Editing a minibinder against a CoA-binding domain-containing protein

The binder covers a patch of this CoA-binding domain-containing protein formed by two helices and nearby loops, where aromatic and small nonpolar side chains lie among arginines and acidic residues. The 85-residue binder meets this surface with its first helix, which holds every position edited below. All structures and effects come from computational prediction, and none is experimentally confirmed.

Target sequence: MRMNATDVIDEMLREARTIAVVGMSDKPERASFHVAAYLARNGFRVLPVNPVLKRVKVGDAEVDCYPTIEAAYAVTPVDLVDVFRASDAVPGIVDEVLRLGIGYLWLQDGVMHEEAVARAEAAGVKCVQNDCILREHGARA

Starting binder: MVEEFLDLKSQVYYALWYVRRDKDSASRRERREYRQRLRDYVRRVQEMRRRIRRAGDNSPQARRMMRELEDMERRLRELLRELDR

Structure prediction before any mutation:
């Protein structure tokens, strides 16, 4: 497991404004639910992505849920993709990130794919793996 | 176990954030509610640590989870002490 670079984390948290939360859950006990709520309450625009949900609660608001990153991107350009999917979904997510020209990719706790991340990084995408954006942002606030 | 750990982790850090944000302006009743919530998380963290120990799993993943649970318990207890001031 490689270490995430602190300066990459710092840049991503400082520069990102619109975050697509991929694998968004409507269940209050799930990590994506709490992390999305945190991000929305800390000044980020959150676009939830889940192909089976039409709407979902993010923080205090019920909002549209997008079936794909591309659908979310069509509404508002996405700066950062925050991933709560199984690691084997990561190569396809990287394909979308590259096609859309998205600069930041964050793979949450338990999500990692060395080969796909290396491909994204070779194309200029800054990446974090196996880390919680809520914890990292909270540690800096 | 891993999924359950990750869900608990997100809940703990979320609570640490909002309690820390709001504690200084909280009413006496609100501070009691925060203390109860944090004590419940301590109990859940301790129970998960016991479950991992009972399983006898010495894998790097299990050791990492144990270290993170210990850190979470320490942070929760620190915030509980702050609420008692």
């Amino acid at each position: 497991m490689r270490m995430n670079a602190t300066d990459v984390i710092d840049e991503m948290l400082r520069e990102a404004r619109t975050i697509a939360v991929v694998g968004m859950s409507d269940k209050p006990e799930r990590a994506s639910f709490h992390v999305a709520a945190y991000l929305a309450r800390n000044g980020f625009r959150v676009l939830p992505v889940n192909p089976v949900l039409k709407r979902v609660k993010v923080g205090d608001a019920e909002v549209d849920c997008y079936p794909t990153i591309e659908a979310a991107y069509a509404v508002t350009p996405v700066d950062l993709v925050d991933v709560f999917r199984a690691s084997d979904a990561v190569p396809g997510i990287v394909d979308e990130v590259l096609r859309l020209g998205i600069g930041y990719l964050w793979l949450q706790d338990g999500v990692m794919h060395e080969e796909a991340v290396a491909r994204a990084e070779a194309a200029g995408v800054k990446c974090v793996q196996n880390d919680c954006i809520l914890r990292e942002h909270g540690a800096r606030a | 176990m891993v999924e359950e750990f990750l869900d608990l982790k997100s809940q703990v850090y979320y609570a640490l954030w909002y309690v820390r944000r709001d504690k200084d302006s909280a009413s006496r009743r609100e501070r009691r509610e925060y203390r109860q919530r944090l004590r419940d998380y301590v109990r859940r963290v301790q129970e998960m640590r016991r479950r991992i120990r009972r399983a006898g799993d010495n894998s790097p993943q299990a050791r990492r989870m144990m270290r993170e649970l210990e850190d979470m318990e320490r942070r929760l207890r620190e915030l509980l002490r702050e609420l008692d001031r």

Each mutant is built on and compared with the reference, the best design so far, which is initially the starting binder.

Mutant 1. Predicted affinity after D7Y and W17Q stands far below that of the reference. Binder D7 forms a salt bridge with target R30, hydrogen-bonds to the A31 backbone and touches E29, while binder W17 rests against target Y38, R41 and N42. The mutant has no reliable placement on the target. Losing the charge, the large ring or both could be responsible, and neither edit is kept.

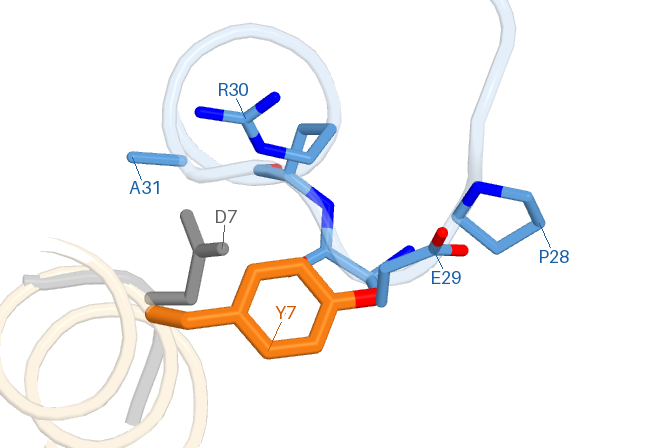
D7Y overlaid on the earlier pose near target P28, E29, R30 and A31, with the old side chain gray, the new one orange and target residues blue. The close-ups each come from a single predicted structure, whose polar contacts are dashed; a bond that most other predictions lack is treated as absent in the text.

Mutant 2. The Y14F mutant is predicted to lose binding strength against the reference. Binder Y14 lies against target H34, A37, Y38 and L134 and hydrogen-bonds to R41. Without the hydroxyl, the binder docks differently, placing F14 by target V22, G23, V49, N50, P51 and R85. The hydrogen bond probably helps fix the ring in its original site, so Y14 stays.

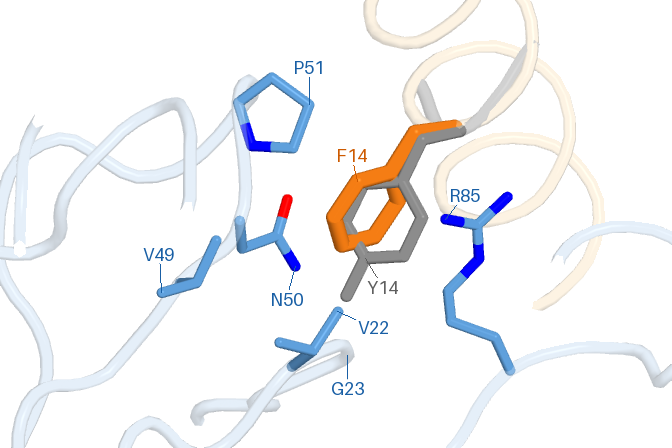
Y14F with the old binder overlaid on the new pose, near target V22, G23, V49, N50, P51 and R85.

Mutant 3. When L6Q and S10E are introduced, the modelled complex is much weaker. Binder L6 originally touches target D109, and S10 touches A31. The mutant adopts another pose, with Q6 making no lasting contact and E10 against target G92. A long, charged glutamate may fit poorly beside A31, though its effect cannot be separated from that of L6Q. Both edits are dropped.

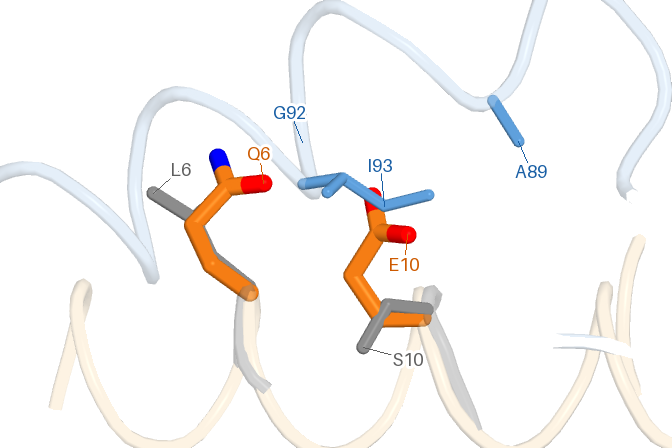
S10E and L6Q with the old binder overlaid on the new pose, near target A89, G92 and I93.

Mutant 4. If S10T is tested, it is expected to come out ahead of the reference. Threonine keeps the contact with target A31 and adds a methyl group, which plausibly fills the space there better. Elsewhere, binder K9 gains packing against target R135 but loses its salt bridge with D109, while the Y14 contact with target A37 and the W17 contact with target R41 disappear. This mutant becomes the reference.

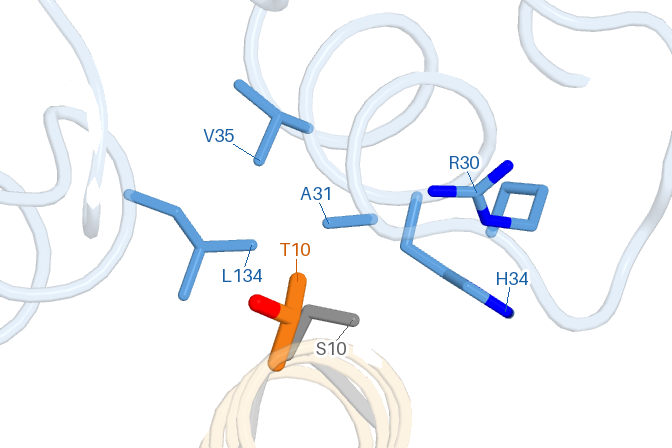
S10T with target R30, A31, H34, V35 and L134.

Mutant 5. Computed affinity after E3A and W17F falls far below that of the reference. Alanine gives up the packing and salt bridge between binder E3 and target R30. At position 17, the smaller ring still reaches target Y38 but no longer N42. Both ends of the binding stretch lose contacts, so the cost cannot be assigned to either edit. Neither is kept.

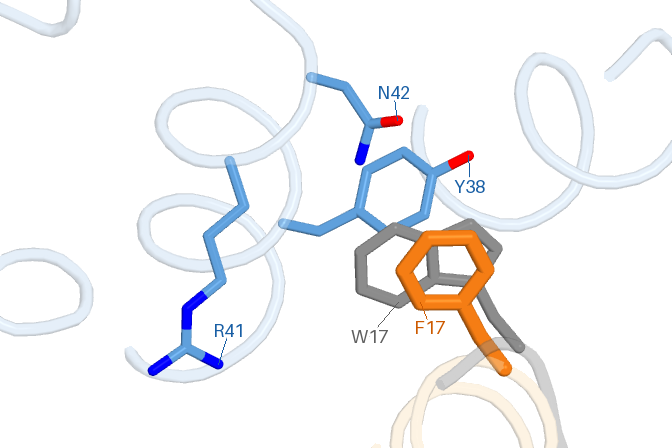
W17F with target Y38, R41 and N42.

Mutant 6. The interaction made by the E3S and K9S mutant is predicted to weaken sharply against the reference. Binder S3 only grazes target R30, where glutamate formed a salt bridge. S9 loses the lysine's packing against target R135, and any relief from separating those two positive charges seems insufficient. The serines may simply be too short, and both are discarded.

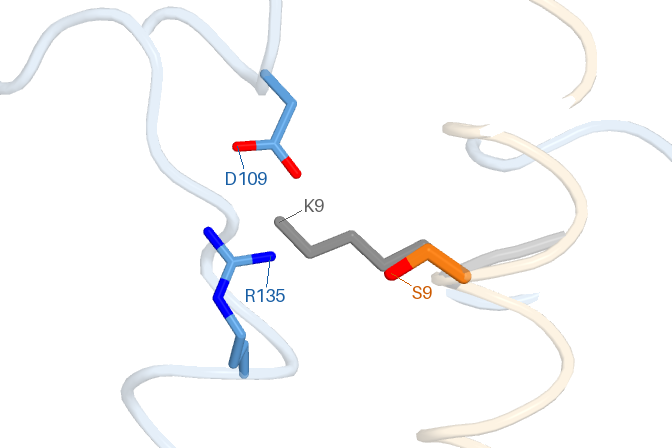
K9S with target D109 and R135.

Mutant 7. When K9R and Y13L are introduced, the predicted complex is much weaker. Binder K9 and Y13 both lean on target R135, but neither R9 nor L13 holds a contact. The pose shifts, and binder E3 and D7 lose packing against target R30 and E29, respectively. A flat aromatic ring may suit the arginine better than leucine does, but this pair cannot establish that. The reference is unchanged.

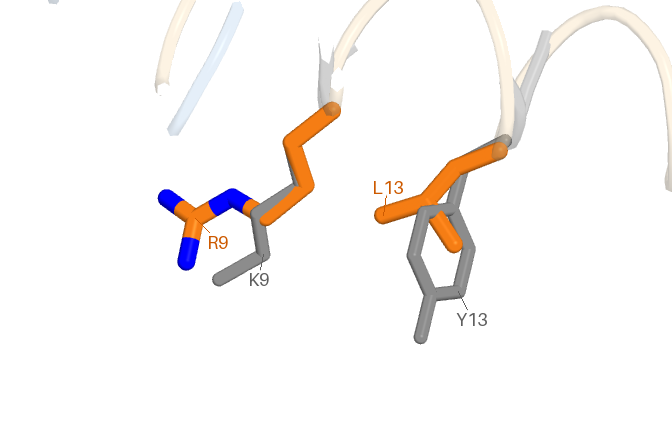
K9R and Y13L with the old binder overlaid on the new pose, with no target residue close enough to draw.

Mutant 8. Tested alone, K9R is expected to come out behind the reference. Arginine bridges to target D109 and remains near the positive R135, without the lysine's packing there. Binder Y14 and W17 regain target A37 and R41, while E3 and D7 again lose packing on target R30 and E29. These losses may outweigh the new bridge in this background, and the edit is set aside. The larger drop in mutant 7 suggests that Y13L adds its own cost.

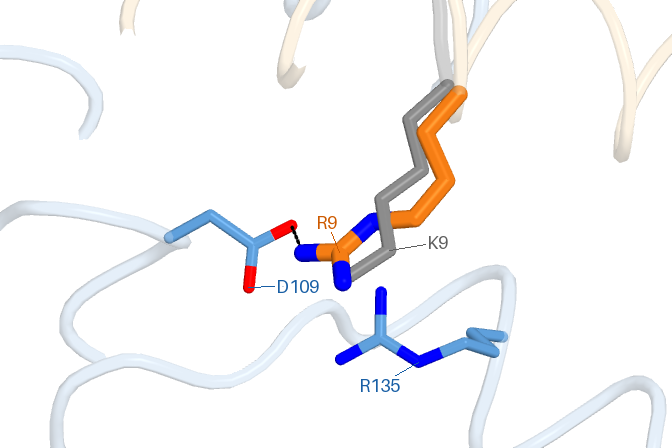
K9R with target D109 and R135.

Mutant 9. Predicted affinity after L6N and Y18R stands above that of the reference. Binder N6 touches target D109 as leucine did, and a polar amide may suit that acidic neighbor better. Y18 had no lasting contact, whereas R18 sits near the like charge of target R41, as binder R21 now does. Binder Y14 and W17 recover target A37 and R41, and E3 loses packing on target R30. The contacts do not clearly explain the gain or credit either edit. Both pass into the new reference.

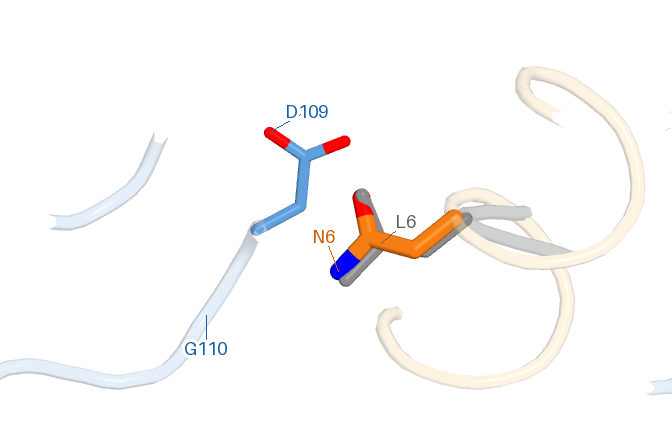
L6N with target D109 and G110.

Mutant 10. The R18N mutant loses predicted binding strength against the reference. Asparagine removes the positive charge beside target R41 and makes only glancing contact with it. Relieving repulsion would ordinarily help, so the contacts leave this result unexplained. R18 stays.

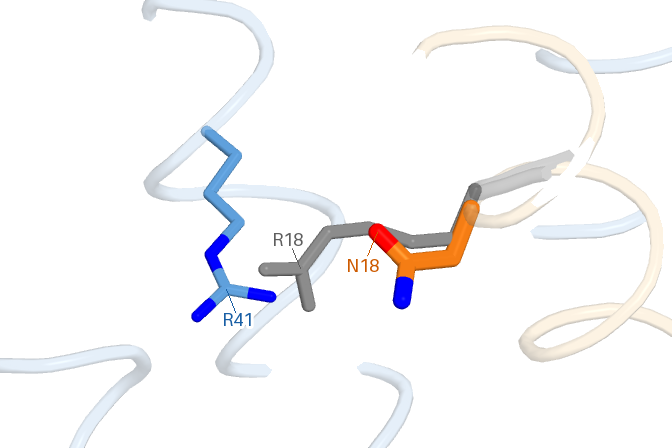
R18N with target R41.

Mutant 11. When E3D and R18A are introduced, the modelled complex is about as tight as the reference. The shorter aspartate loses the salt bridge to target R30, and alanine no longer approaches target R41. A lost attraction may offset a lost repulsion, or both may matter little here. Neither edit is adopted.

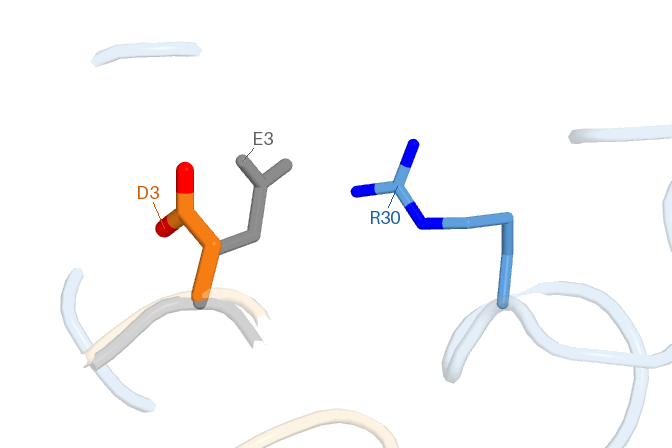
E3D with target R30.

Mutant 12. If Q11R is tested, it is expected to come out behind the reference. Arginine preserves the packing on target E29 and H34 but loses the glutamine's hydrogen bond to the E29 backbone. Binder R21 also leaves the vicinity of target R41. No salt bridge forms with E29, and the precise reach of the amide appears more useful than added charge. Q11 stays.

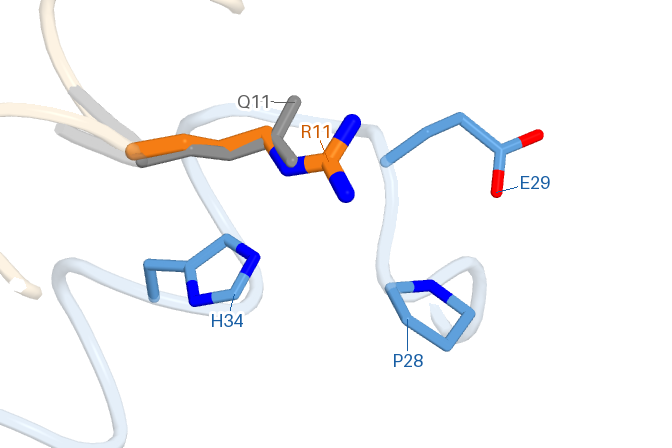
Q11R with target P28, E29 and H34.

Mutant 13. Computed affinity after K9R and R18E stands above that of the reference. Binder K9 merely sits near target R135, whereas R9 packs against it, despite their like charges, and bridges to D109. E18 replaces repulsion from target R41 with a salt bridge. Since K9R alone was unfavorable in mutant 8, it may depend on its background or be carried by R18E, which is not tested separately. This mutant becomes the reference.

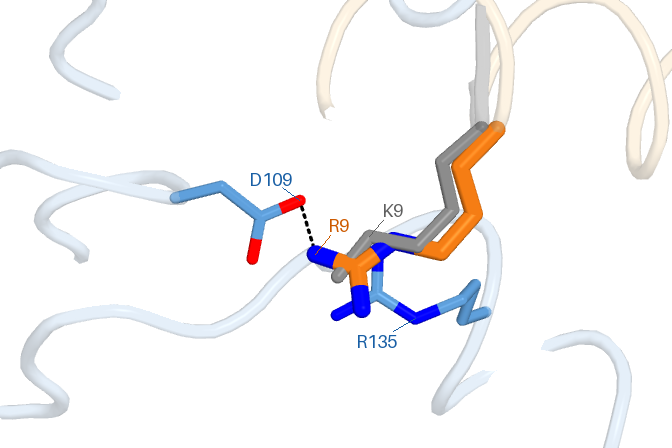
K9R with target D109 and R135.

Mutant 14. The E3T mutant is predicted to keep roughly the binding strength of the reference. Threonine trades the salt bridge with target R30 for a faint contact. That bridge seems dispensable in this background, perhaps because binder D7 also pairs with R30. With no gain, E3 stays.

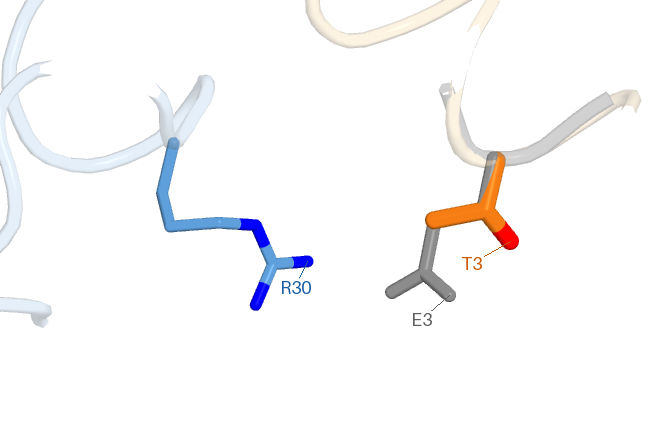
E3T with target R30.

Mutant 15. When Y14S is introduced, the predicted complex is weaker. Serine retains contact with target H34 but loses A37, Y38, L134 and the hydrogen bond to R41. Together with mutant 2, this suggests that the site needs both the ring and the hydroxyl at its tip. Y14 is retained.

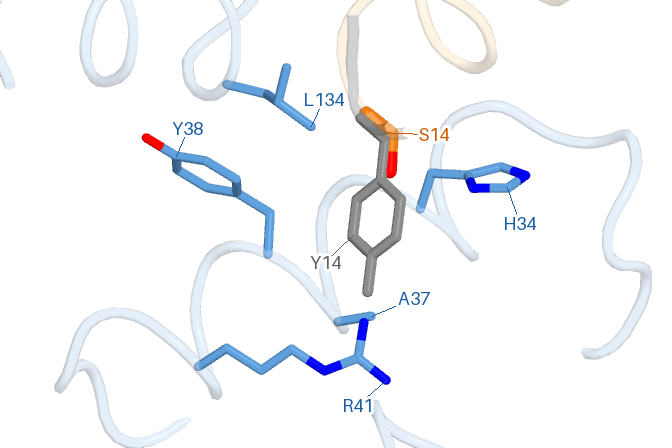
Y14S with target H34, A37, Y38, R41 and L134.

Mutant 16. If R9N and Q11M are tested, they are expected to come out behind the reference. Binder N9 hydrogen-bonds to target R135 but gives up the D109 salt bridge. M11 still touches target E29 and H34, without the backbone hydrogen bond. Binder F5 and N6 gain contacts with target D109, and T10 hydrogen-bonds to target H34, but Y14 loses H34 and E18 loses its bridge to target R41. The lost interactions apparently count for more, and both edits are dropped.

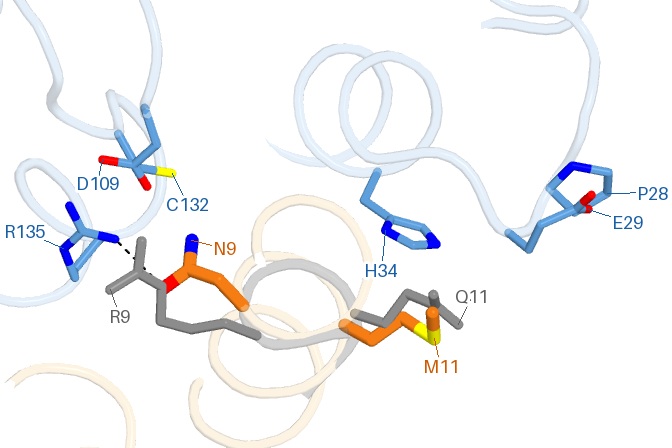
Q11M and R9N with target P28, E29, H34, D109, C132 and R135.

The best design overall is mutant 13, which differs from the start by L6N, K9R, S10T and Y18E. Its interface is confidently modelled, and its predicted binding is far stronger than that of the starting binder.

Final binder: MVEEFNDLRTQVYYALWEVRRDKDSASRRERREYRQRLRDYVRRVQEMRRRIRRAGDNSPQARRMMRELEDMERRLRELLRELDR

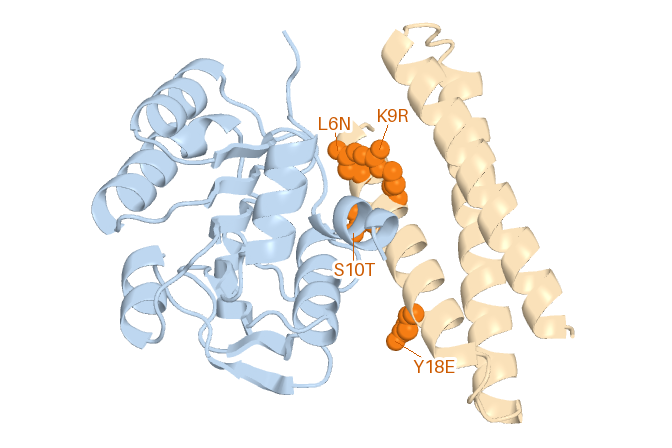
The final complex, with the target pale blue, the binder pale orange and side chains that differ from the start as orange spheres.

Against this target, the predictions favor a helix with tyrosine at 14, reaching target H34, A37, Y38, L134 and R41, a compact threonine at 10 against target A31, and glutamine at 11 for the target's E29 backbone. They also support keeping binder D7 by target R30, Y13 on target R135 and W17 on target Y38 and R41, although these are changed only in pairs. On similarly paired evidence, they favor binder N6 and R9 by target D109, with an acidic residue at 18 facing target R41. Position 3 tolerates threonine in the final background. The changes they disfavor are removing the ring or hydroxyl at 14, giving up the amide at 11, and combinations that shrink the aromatics at 13 or 17 or put glutamate at 10.